The target was a DUF3142 domain-containing protein from Pseudomonas.

Target sequence: MLGLLAGCQPDPATPLDQQLYVWQRQWRPAHEQALAESRADFSTLRVLALQAQPGAGGSRALVDLPRLEADGRPLIAVVRLDGQLPALDLEGARVQIGQMLTDWQAAGVKLTGLEIDHDSASARLSGYTDFLLKLRGQLPSGLKLSITA

Starting minibinder: MITVRAFLLPDGKFLFEFIFDDDDDDDEKRRAIEQSLAFAEKYGPKAPASAALPPGRTPIGVLAP

Predicted structure:
């Protein structure tokens, strides 16, 4: 337990060894077999869905949504935020996340969570926290929110 | 009540999973998020990490040509 400073402490680490990251900007047919074989070892998928970059809007990963729908494992969509947060259009990213979720739901893909992936020592700026709070408020209550930092 | 589950990833980053009750207010949610980020700033990597997949999960390296 490493939550030394404040009232809410992180839960002791539960291994994530059954969760598989799918870092593909474009899914290809060869990935079908590998995804199917992964069921033997992994019970949950974390799939890159959207990537936001400074100076540009977000771009969607070209995910095989019918394949994901048929897979049926618990699924977390991953949104990658590149670069420095002040250079990102966080409000636009939040809108694009909402659009992505709507599109995936229309394709029959059911998510159990959303992950925001970002590499920044400055992630504590109130703009990022405000973004995460606003994002949480627009997500269904049953959809879990996670971040990497 | 807010629960934060924290996991140390092999690249030195942390994954925080936030479990909010429906009636938690925004000040509590904000504090949980800010405490998690402060923890990661203090104990995590100092420079931007690569987009590398966590080694504790098989990267779909088979799927990442």
């Amino acid at each position: 337990m490493l939550g030394l400073l404040a009232g809410c402490q992180p839960d002791p680490a539960t291994p994530l060894d059954q969760q598989l990251y799918v870092w593909q900007r474009q899914w290809r047919p060869a990935h079908e077999q590998a995804l199917a074989e992964s069921r033997a070892d992994f019970s949950t998928l974390r799939v890159l869905a959207l990537q936001a970059q400074p100076g540009a809007g977000g771009s969607r990963a070209l995910v095989d949504l019918p394949r994901l729908e048929a897979d049926g494992r618990p699924l977390i969509a991953v949104v990658r935020l590149d670069g420095q947060l002040p250079a990102l259009d966080l409000e636009g990213a939040r809108v694009q996340i909402g659009q992505m979720l709507t599109d995936w739901q229309a394709a029959g893909v059911k998510l159990t969570g959303l992950e925001i992936d970002h590499d920044s020592a400055s992630a504590r700026l109130s703009g990022y926290t405000d973004f995460l709070l606003k994002l949480r408020g627009q997500l269904p209550s049953g959809l879990k929110l996670s971040i990497t930092a | 009540m807010i629960t934060v589950r924290a996991f140390l990833l092999p690249d030195g980053k942390f994954l925080f999973e936030f479990i909010f009750d429906d009636d938690d207010d925004d000040d509590e949610k904000r504090r949980a998020i800010e405490q998690s980020l402060a923890f990661a700033e203090k104990y995590g990597p100092k420079a931007p990490a690569s987009a590398a997949l966590p080694p504790g999960r098989t990267p779909i390296g088979v799927l990442a040509p």

All structures and effects on binding described here were computed, and none was measured.

The first variant, L15A+A49P+I60F, ranked worse than the starting design. On the binder's second strand, L15 had rested against target L16, E115 and S146, while I60, in a loop, met target L20 and V22. Binder A49 only grazed the target. The variant could not be placed reliably, so the cause was uncertain, although alanine at 15 would offer much less surface than leucine.

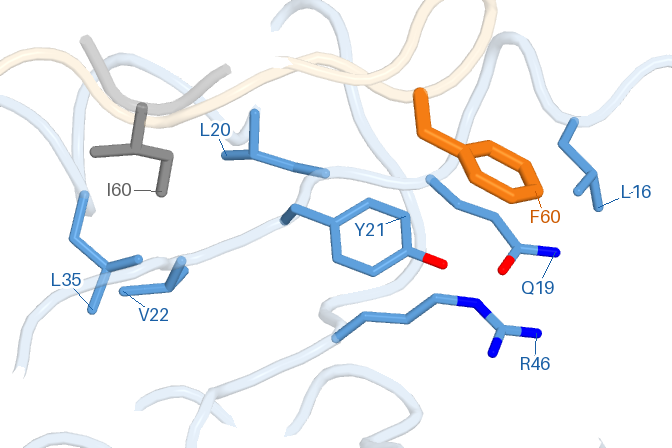
I60F near target L20 and V22, with the variant overlaid on the earlier pose (in close-ups, the old side chain is gray, the new one orange and target residues blue). Each close-up shows one of several predicted models, with close polar atoms joined by dashes; the text follows the consensus of the predictions, so the two can differ.

E17R+Q35Y+E41H was predicted to impair binding severely. Binder E17 had lain against target K144, and E41, on the helix, had formed a salt bridge with target R124. Q35 hardly reached target C8. No dependable pose emerged, but removing two acids from beside basic target residues, and making one of them positive, was a plausible cause.

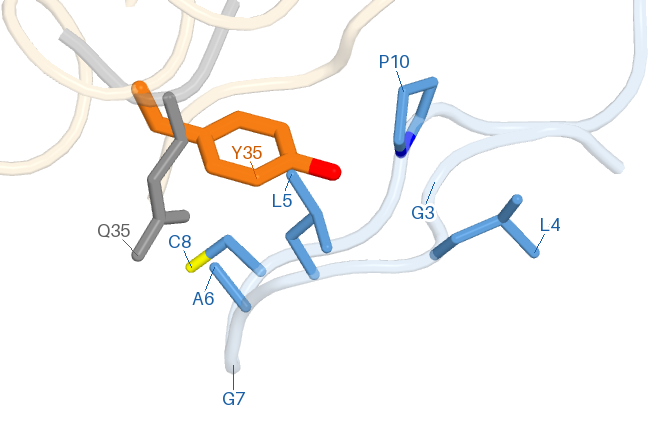
Q35Y near target C8, with the variant overlaid on the earlier pose.

F16Y+R30K+A38K also ranked far worse. Binder F16 had touched target I147 with both side chain and backbone, and R30 had lain across target T129 and L133 while pairing with D130. Binder A38 was peripheral. The substitutions at 16 and 30 were chemically conservative, and without a trustworthy pose the old contacts did not explain so large a loss.

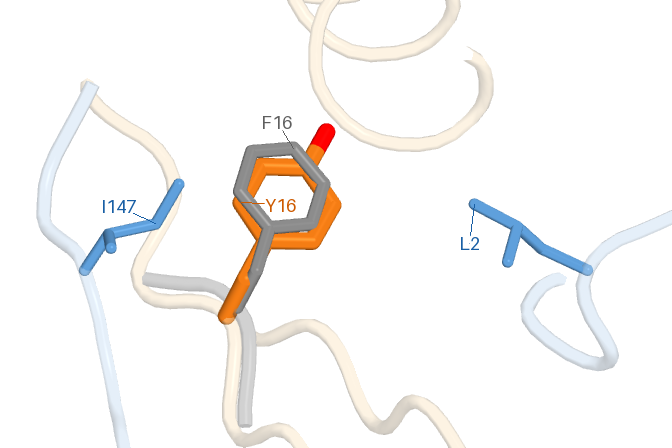
F16Y with target L2 and I147.

L9R+L37F+R57F was predicted to improve binding and became the current lead. The pose shifted. On the binder's first strand, L9 had touched target L16, whereas R9 lay against target Y21, W23 and T148 and formed a salt bridge with D117. Arginine suits such a site because it can lie along aromatic rings while presenting its charge to an acid. On the binder's helix, F37 kept the leucine's contacts with target Y128 and I147 and exchanged A123 for A149. Binder F57 lost the arginine's contact with target Y21 and found no steady replacement. Positions 9 and 37 seemed the likelier contributors, but neither was tested alone.

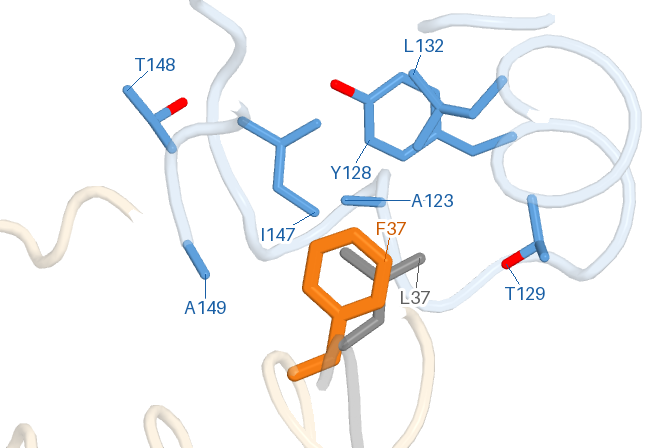
L37F among target Y128, I147 and A149.

With F7W+F18D+K29E, predicted binding was much weaker than for the current lead, and the pose moved. Binder F7 had rested on target Q19, which W7 only brushed. D18 kept the backbone hydrogen bond to target L145 but lost the phenylalanine's contact with I147. On the helix, E29 formed a salt bridge with target R136 but no longer touched L133. The new charge pair apparently could not make up for the lost nonpolar contacts.

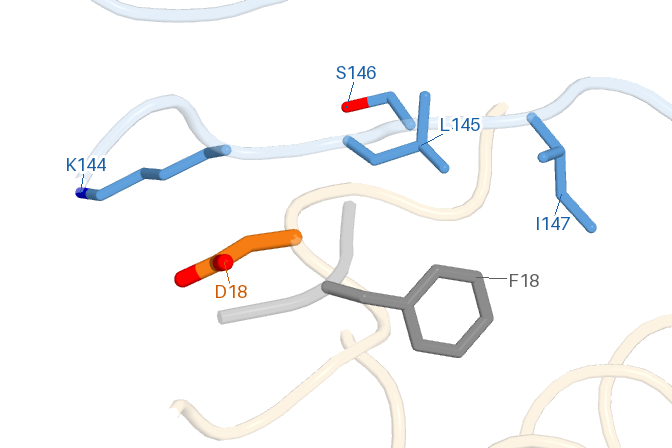
F18D beside target L145, S146 and I147.

L15P+F18L+F37V was a far poorer predicted binder. In the current lead, binder L15, F18 and F37 all converged on target I147, with L15 also reaching R46, E115, S146 and T148. The variant had no reliable placement. Smaller side chains probably left this surface poorly covered, and proline, which lacks a backbone NH, may have distorted the binder's strand.

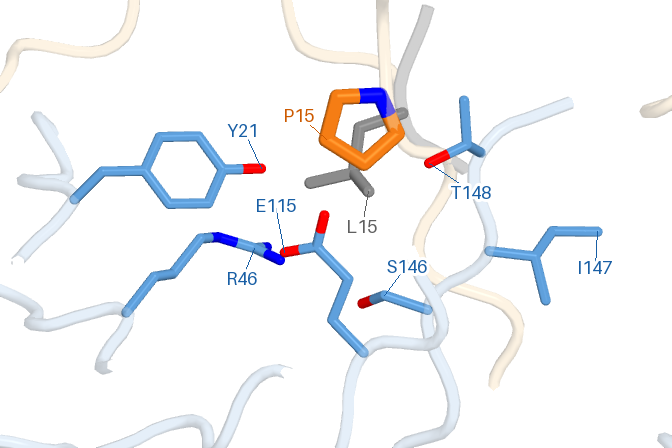
L15P near target E115, S146, I147 and T148.

E17F+G61P ranked far worse too. Binder E17 had formed salt bridges with target R46 and K144 and a hydrogen bond with S146, none of which a phenylalanine side chain can supply. Binder G61 had made backbone hydrogen bonds with target Q19 and Y21, an arrangement proline would be expected to disturb. The pose was unresolved, and either mutation could have been responsible.

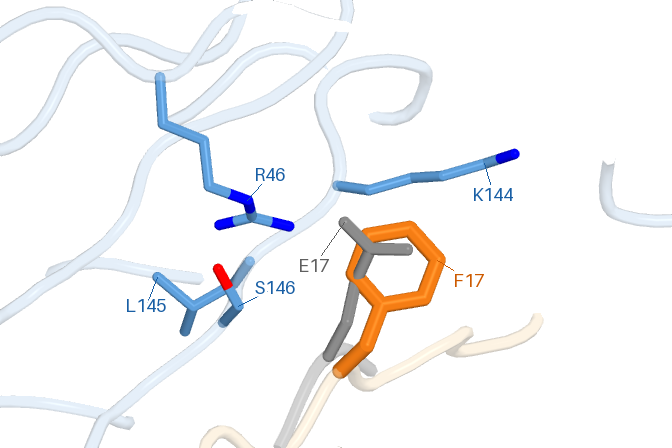
E17F beside target R46, K144 and S146.

L15R+R30Q was predicted to impair binding greatly. It put a long, charged side chain where the binder's leucine had fitted along target S146 to T148, close to the positive R46. Glutamine at binder position 30 also removed the charge that had paired with target D130. Both were plausible costs, though no convincing complex was obtained to show them.

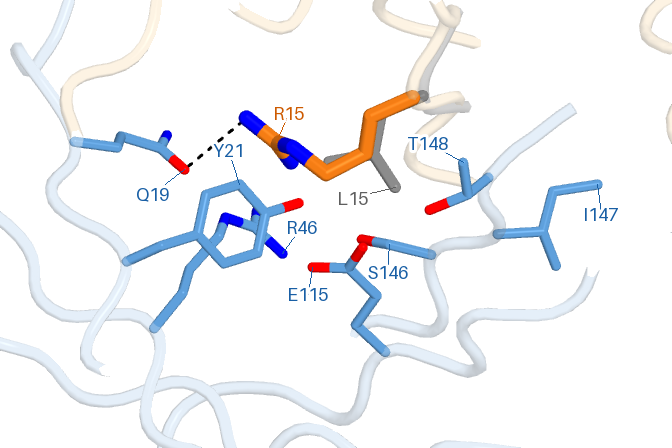
L15R among target R46, E115, S146 and T148.

Predicted binding was weaker for R9I+E41W+T58R. Binder I9 still touched target Y21 and T148 but lost W23 and the salt bridge to D117, which paired with binder K13 instead. Binder positions 41 and 58 made little contact before or after. This suggested that arginine's length and charge mattered at position 9, beyond the nonpolar contact that isoleucine could provide.

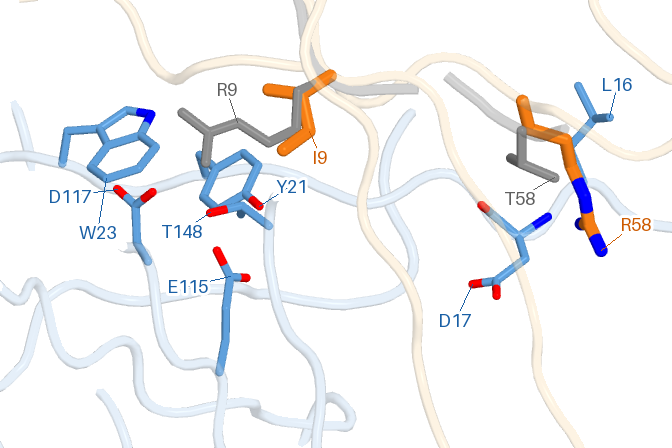
R9I and T58R with target D17, Y21, D117 and T148.

F20Q+A64S+P65H ranked worse than the current lead. In the loop after the binder's second strand, F20 had leaned on target R136, which Q20 scarcely reached. At the binder's C terminus, S64 lost a backbone hydrogen bond to target Q24, and position 65 remained marginal. An aromatic ring can sit well against an arginine, so its removal may have contributed.

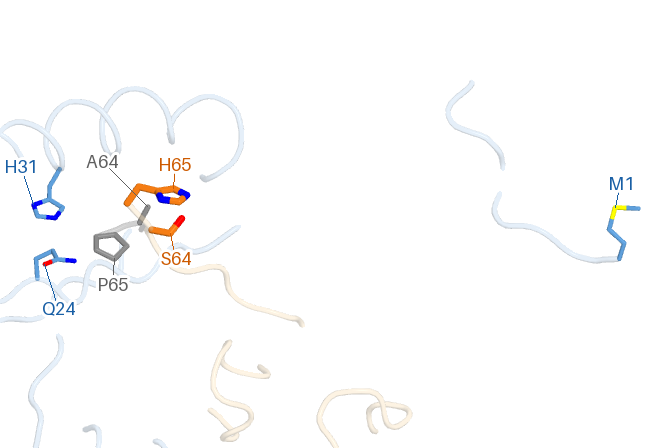
P65H and A64S near target Q24 and H31.

A51V+V62P was a poorer predicted binder. Both mutations lay in binder loops, and position 51 had no lasting target contact in either form. V62 had touched target W23, whereas P62 met target D17 in a shifted pose. Binder G61 lost its backbone hydrogen bond to target Q19, and I60 left target L20, suggesting that proline had pulled this segment out of position.

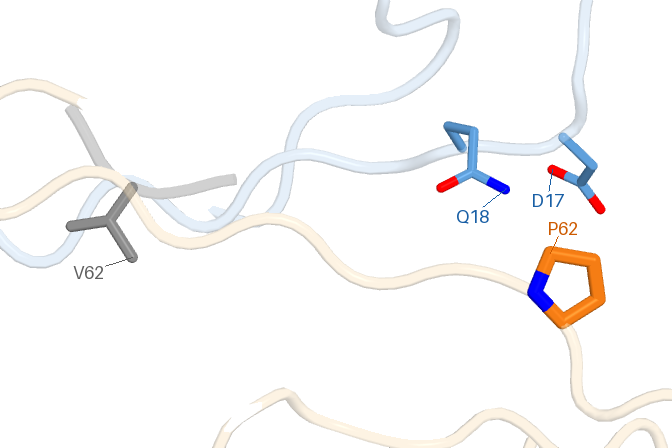
V62P near target D17 and Q18, with the old binder overlaid on the new pose.

For F14N+F18D, predicted binding was far weaker. These binder residues had flanked the pairing between the two proteins' strands, with backbone hydrogen bonds from F14 to target A149 and from F18 to target L145. The pose could not be established. Asparagine and aspartate favor strands less than phenylalanine does, so they may have loosened the pairing, besides removing the ring that covered target I147.

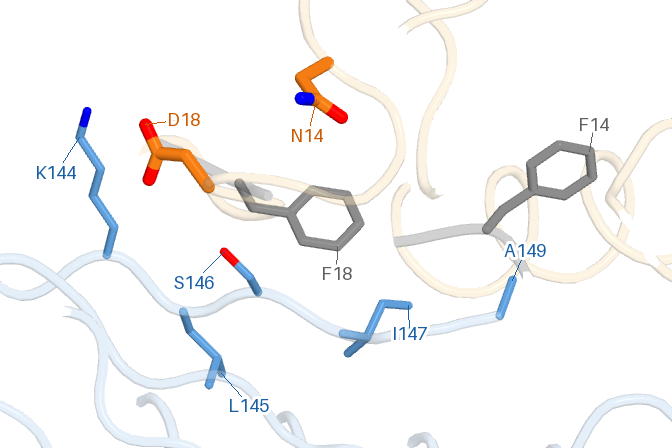
F18D and F14N along target K144 to I147 and A149.

F18L+F37H+L63P ranked far worse. It replaced both binder rings around target I147, one with a smaller side chain and one with a more polar ring. Binder L63 had touched target L20, V22 and A34 and made a backbone hydrogen bond with Y21, which proline could disrupt. With no credible pose, these possible losses could not be separated.

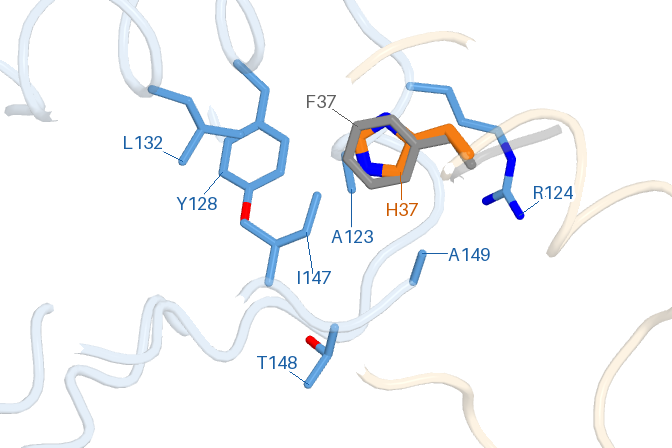
F37H near target Y128, I147 and A149.

E17R+R30I was predicted to impair binding sharply. Binder R17 still lay against target K144 but lost the salt bridges to R46 and K144 and the hydrogen bond to S146. Binder I30 kept the contacts with target T129 and L133 but could not pair with D130. Both side chains thus stayed at the interface without their charge pairs, which pointed to charge complementarity as important at one or both sites.

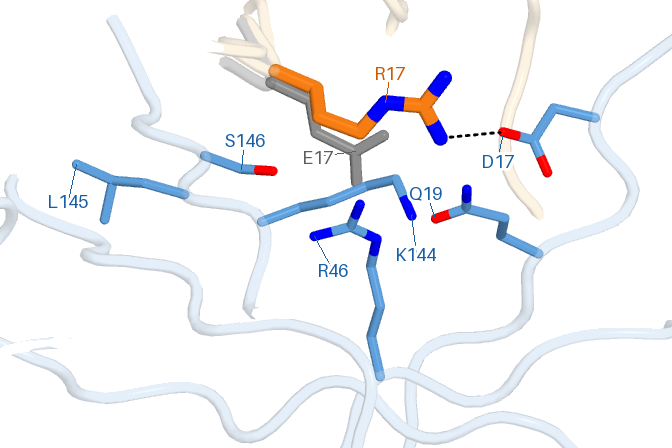
E17R beside target R46, K144 and S146.

K13Y+E17D+F20L was a much poorer predicted binder. Binder K13 had only skimmed target D119 and A149, and leucine at 20 removed the ring beside target R136. Aspartate at 17 preserved the charge but might have been too short to span target R46 and K144. That remained a guess, since the mutations came together and the placement was uncertain.

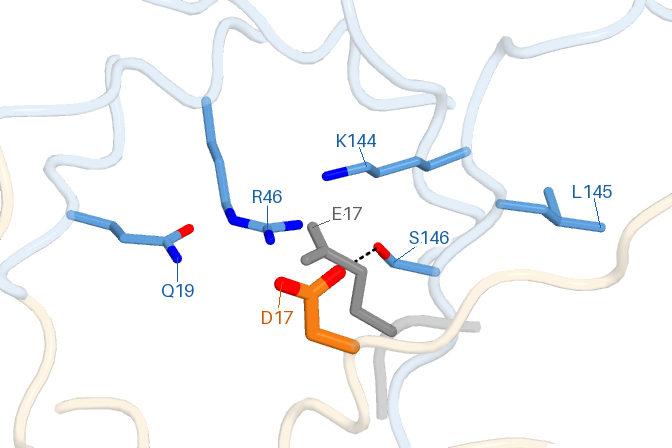
E17D near target R46, K144 and S146.

E17M+P59E+L63N ranked far worse, and the pose shifted. Binder M17 touched target K144 but, being neutral, formed neither of the glutamate's salt bridges. N63 lost the leucine's hold on target L20, V22 and A34, along with the backbone bond to Y21. A new contact between binder E59 and target P10 seemed little compensation for losses at two separate sites.

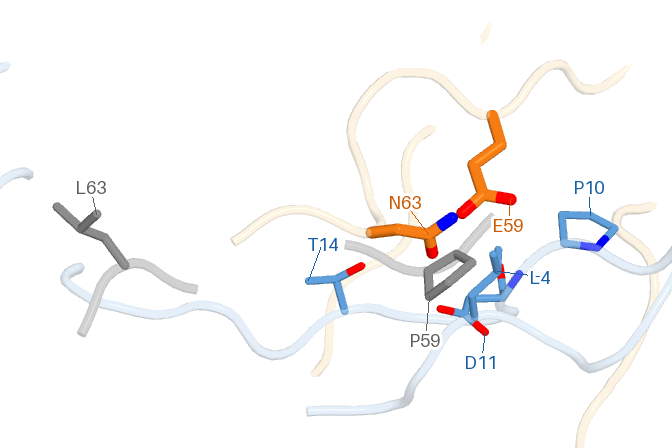
L63N and P59E with target P10, D11 and T14, with the old binder overlaid on the new pose.

Predicted binding was again much weaker with F7L+E17Y+F37I. The mutations removed the binder's ring at target Q19, its acid between target R46 and K144, and its ring against target Y128, I147 and A149. No reliable pose was found. The outcome resembled earlier variants that replaced E17 or F37, without showing which mattered more.

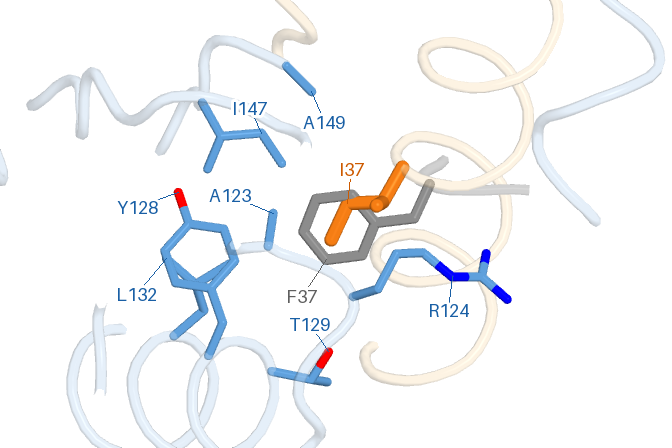
F37I near target Y128, L132 and I147.

K29L+S50D ranked better and became the current lead. On the binder's helix, L29 touched target L133 and R136, as the lysine had, but offered a more nonpolar surface and no positive charge beside the arginine. Binder position 50 stayed clear of the target. As the pose shifted, binder D24 gained a salt bridge with target R136, F18 reached target L145 and I33 reached target T129, while a few contacts were lost, including the hydrogen bond from binder E17 to target S146. The earlier K29E had also removed the positive charge but lost L133, so leucine's nonpolar fit may have mattered, although neither mutation was isolated.

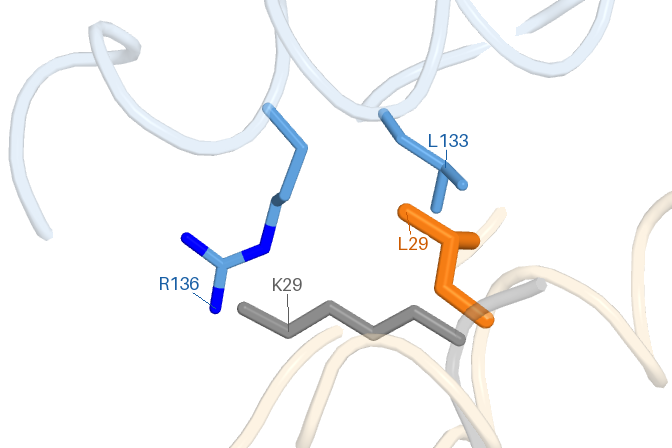
K29L against target L133 and R136.

F14E+I33V+F37R was predicted to impair binding heavily, and the binder adopted a different pose. Binder E14 lost the backbone hydrogen bond to target A149, and V33 left target T129 and L132 for Y128. Binder R37 still touched target L125 and Y128 and hydrogen-bonded to the backbone of H118, but it abandoned I147 and A149. A charged side chain appeared ill suited to that nonpolar patch.

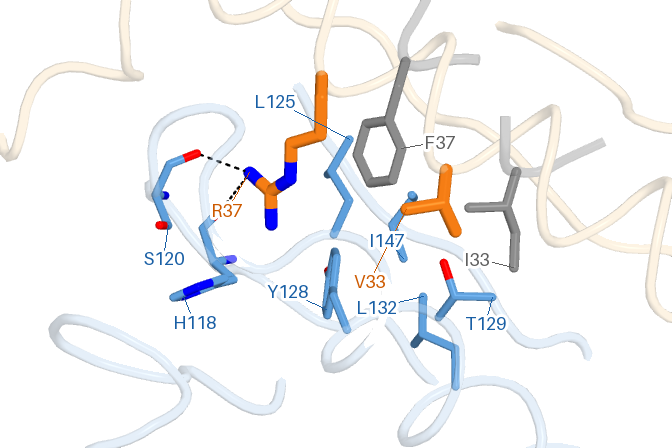
F37R and I33V among target H118, L125, Y128 and L132.

The best design overall carried L9R+K29L+L37F+S50D+R57F. It was a far better predicted binder than the starting design, and its interface was modelled with confidence.

Final sequence: MITVRAFLRPDGKFLFEFIFDDDDDDDELRRAIEQSFAFAEKYGPKAPADAALPPGFTPIGVLAP

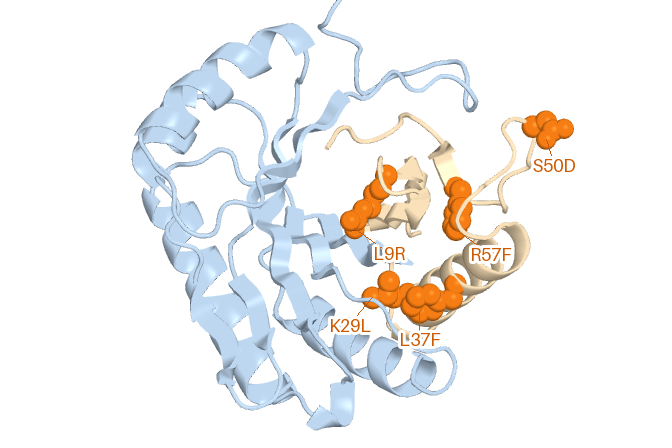
The final complex, with the target in pale blue, the binder in pale orange and side chains that differ from the start as orange spheres.

Against this target, the predictions favored a binder strand whose backbone at positions 14, 16 and 18 paired with target A149, I147 and L145. They favored nonpolar cover around that strand and the neighboring target helix: phenylalanine at binder positions 14, 16, 18 and 37, leucine at 15 and 29, and isoleucine at 33, with another phenylalanine at 20 against target R136. Around this core they favored matched charges, with binder R9 reaching target E115 and D117, E17 between target R46 and K144, and R30 beside target D130. Binder D50 and F57 were carried along without steady contacts of their own.

The predictions disfavored every tested replacement of binder E17, even aspartate, as well as smaller or more polar substitutes for L15, F18 and F37, and proline at 15 or at 61 to 63. Because all mutations were made in combination, these preferences were inferred from patterns across variants.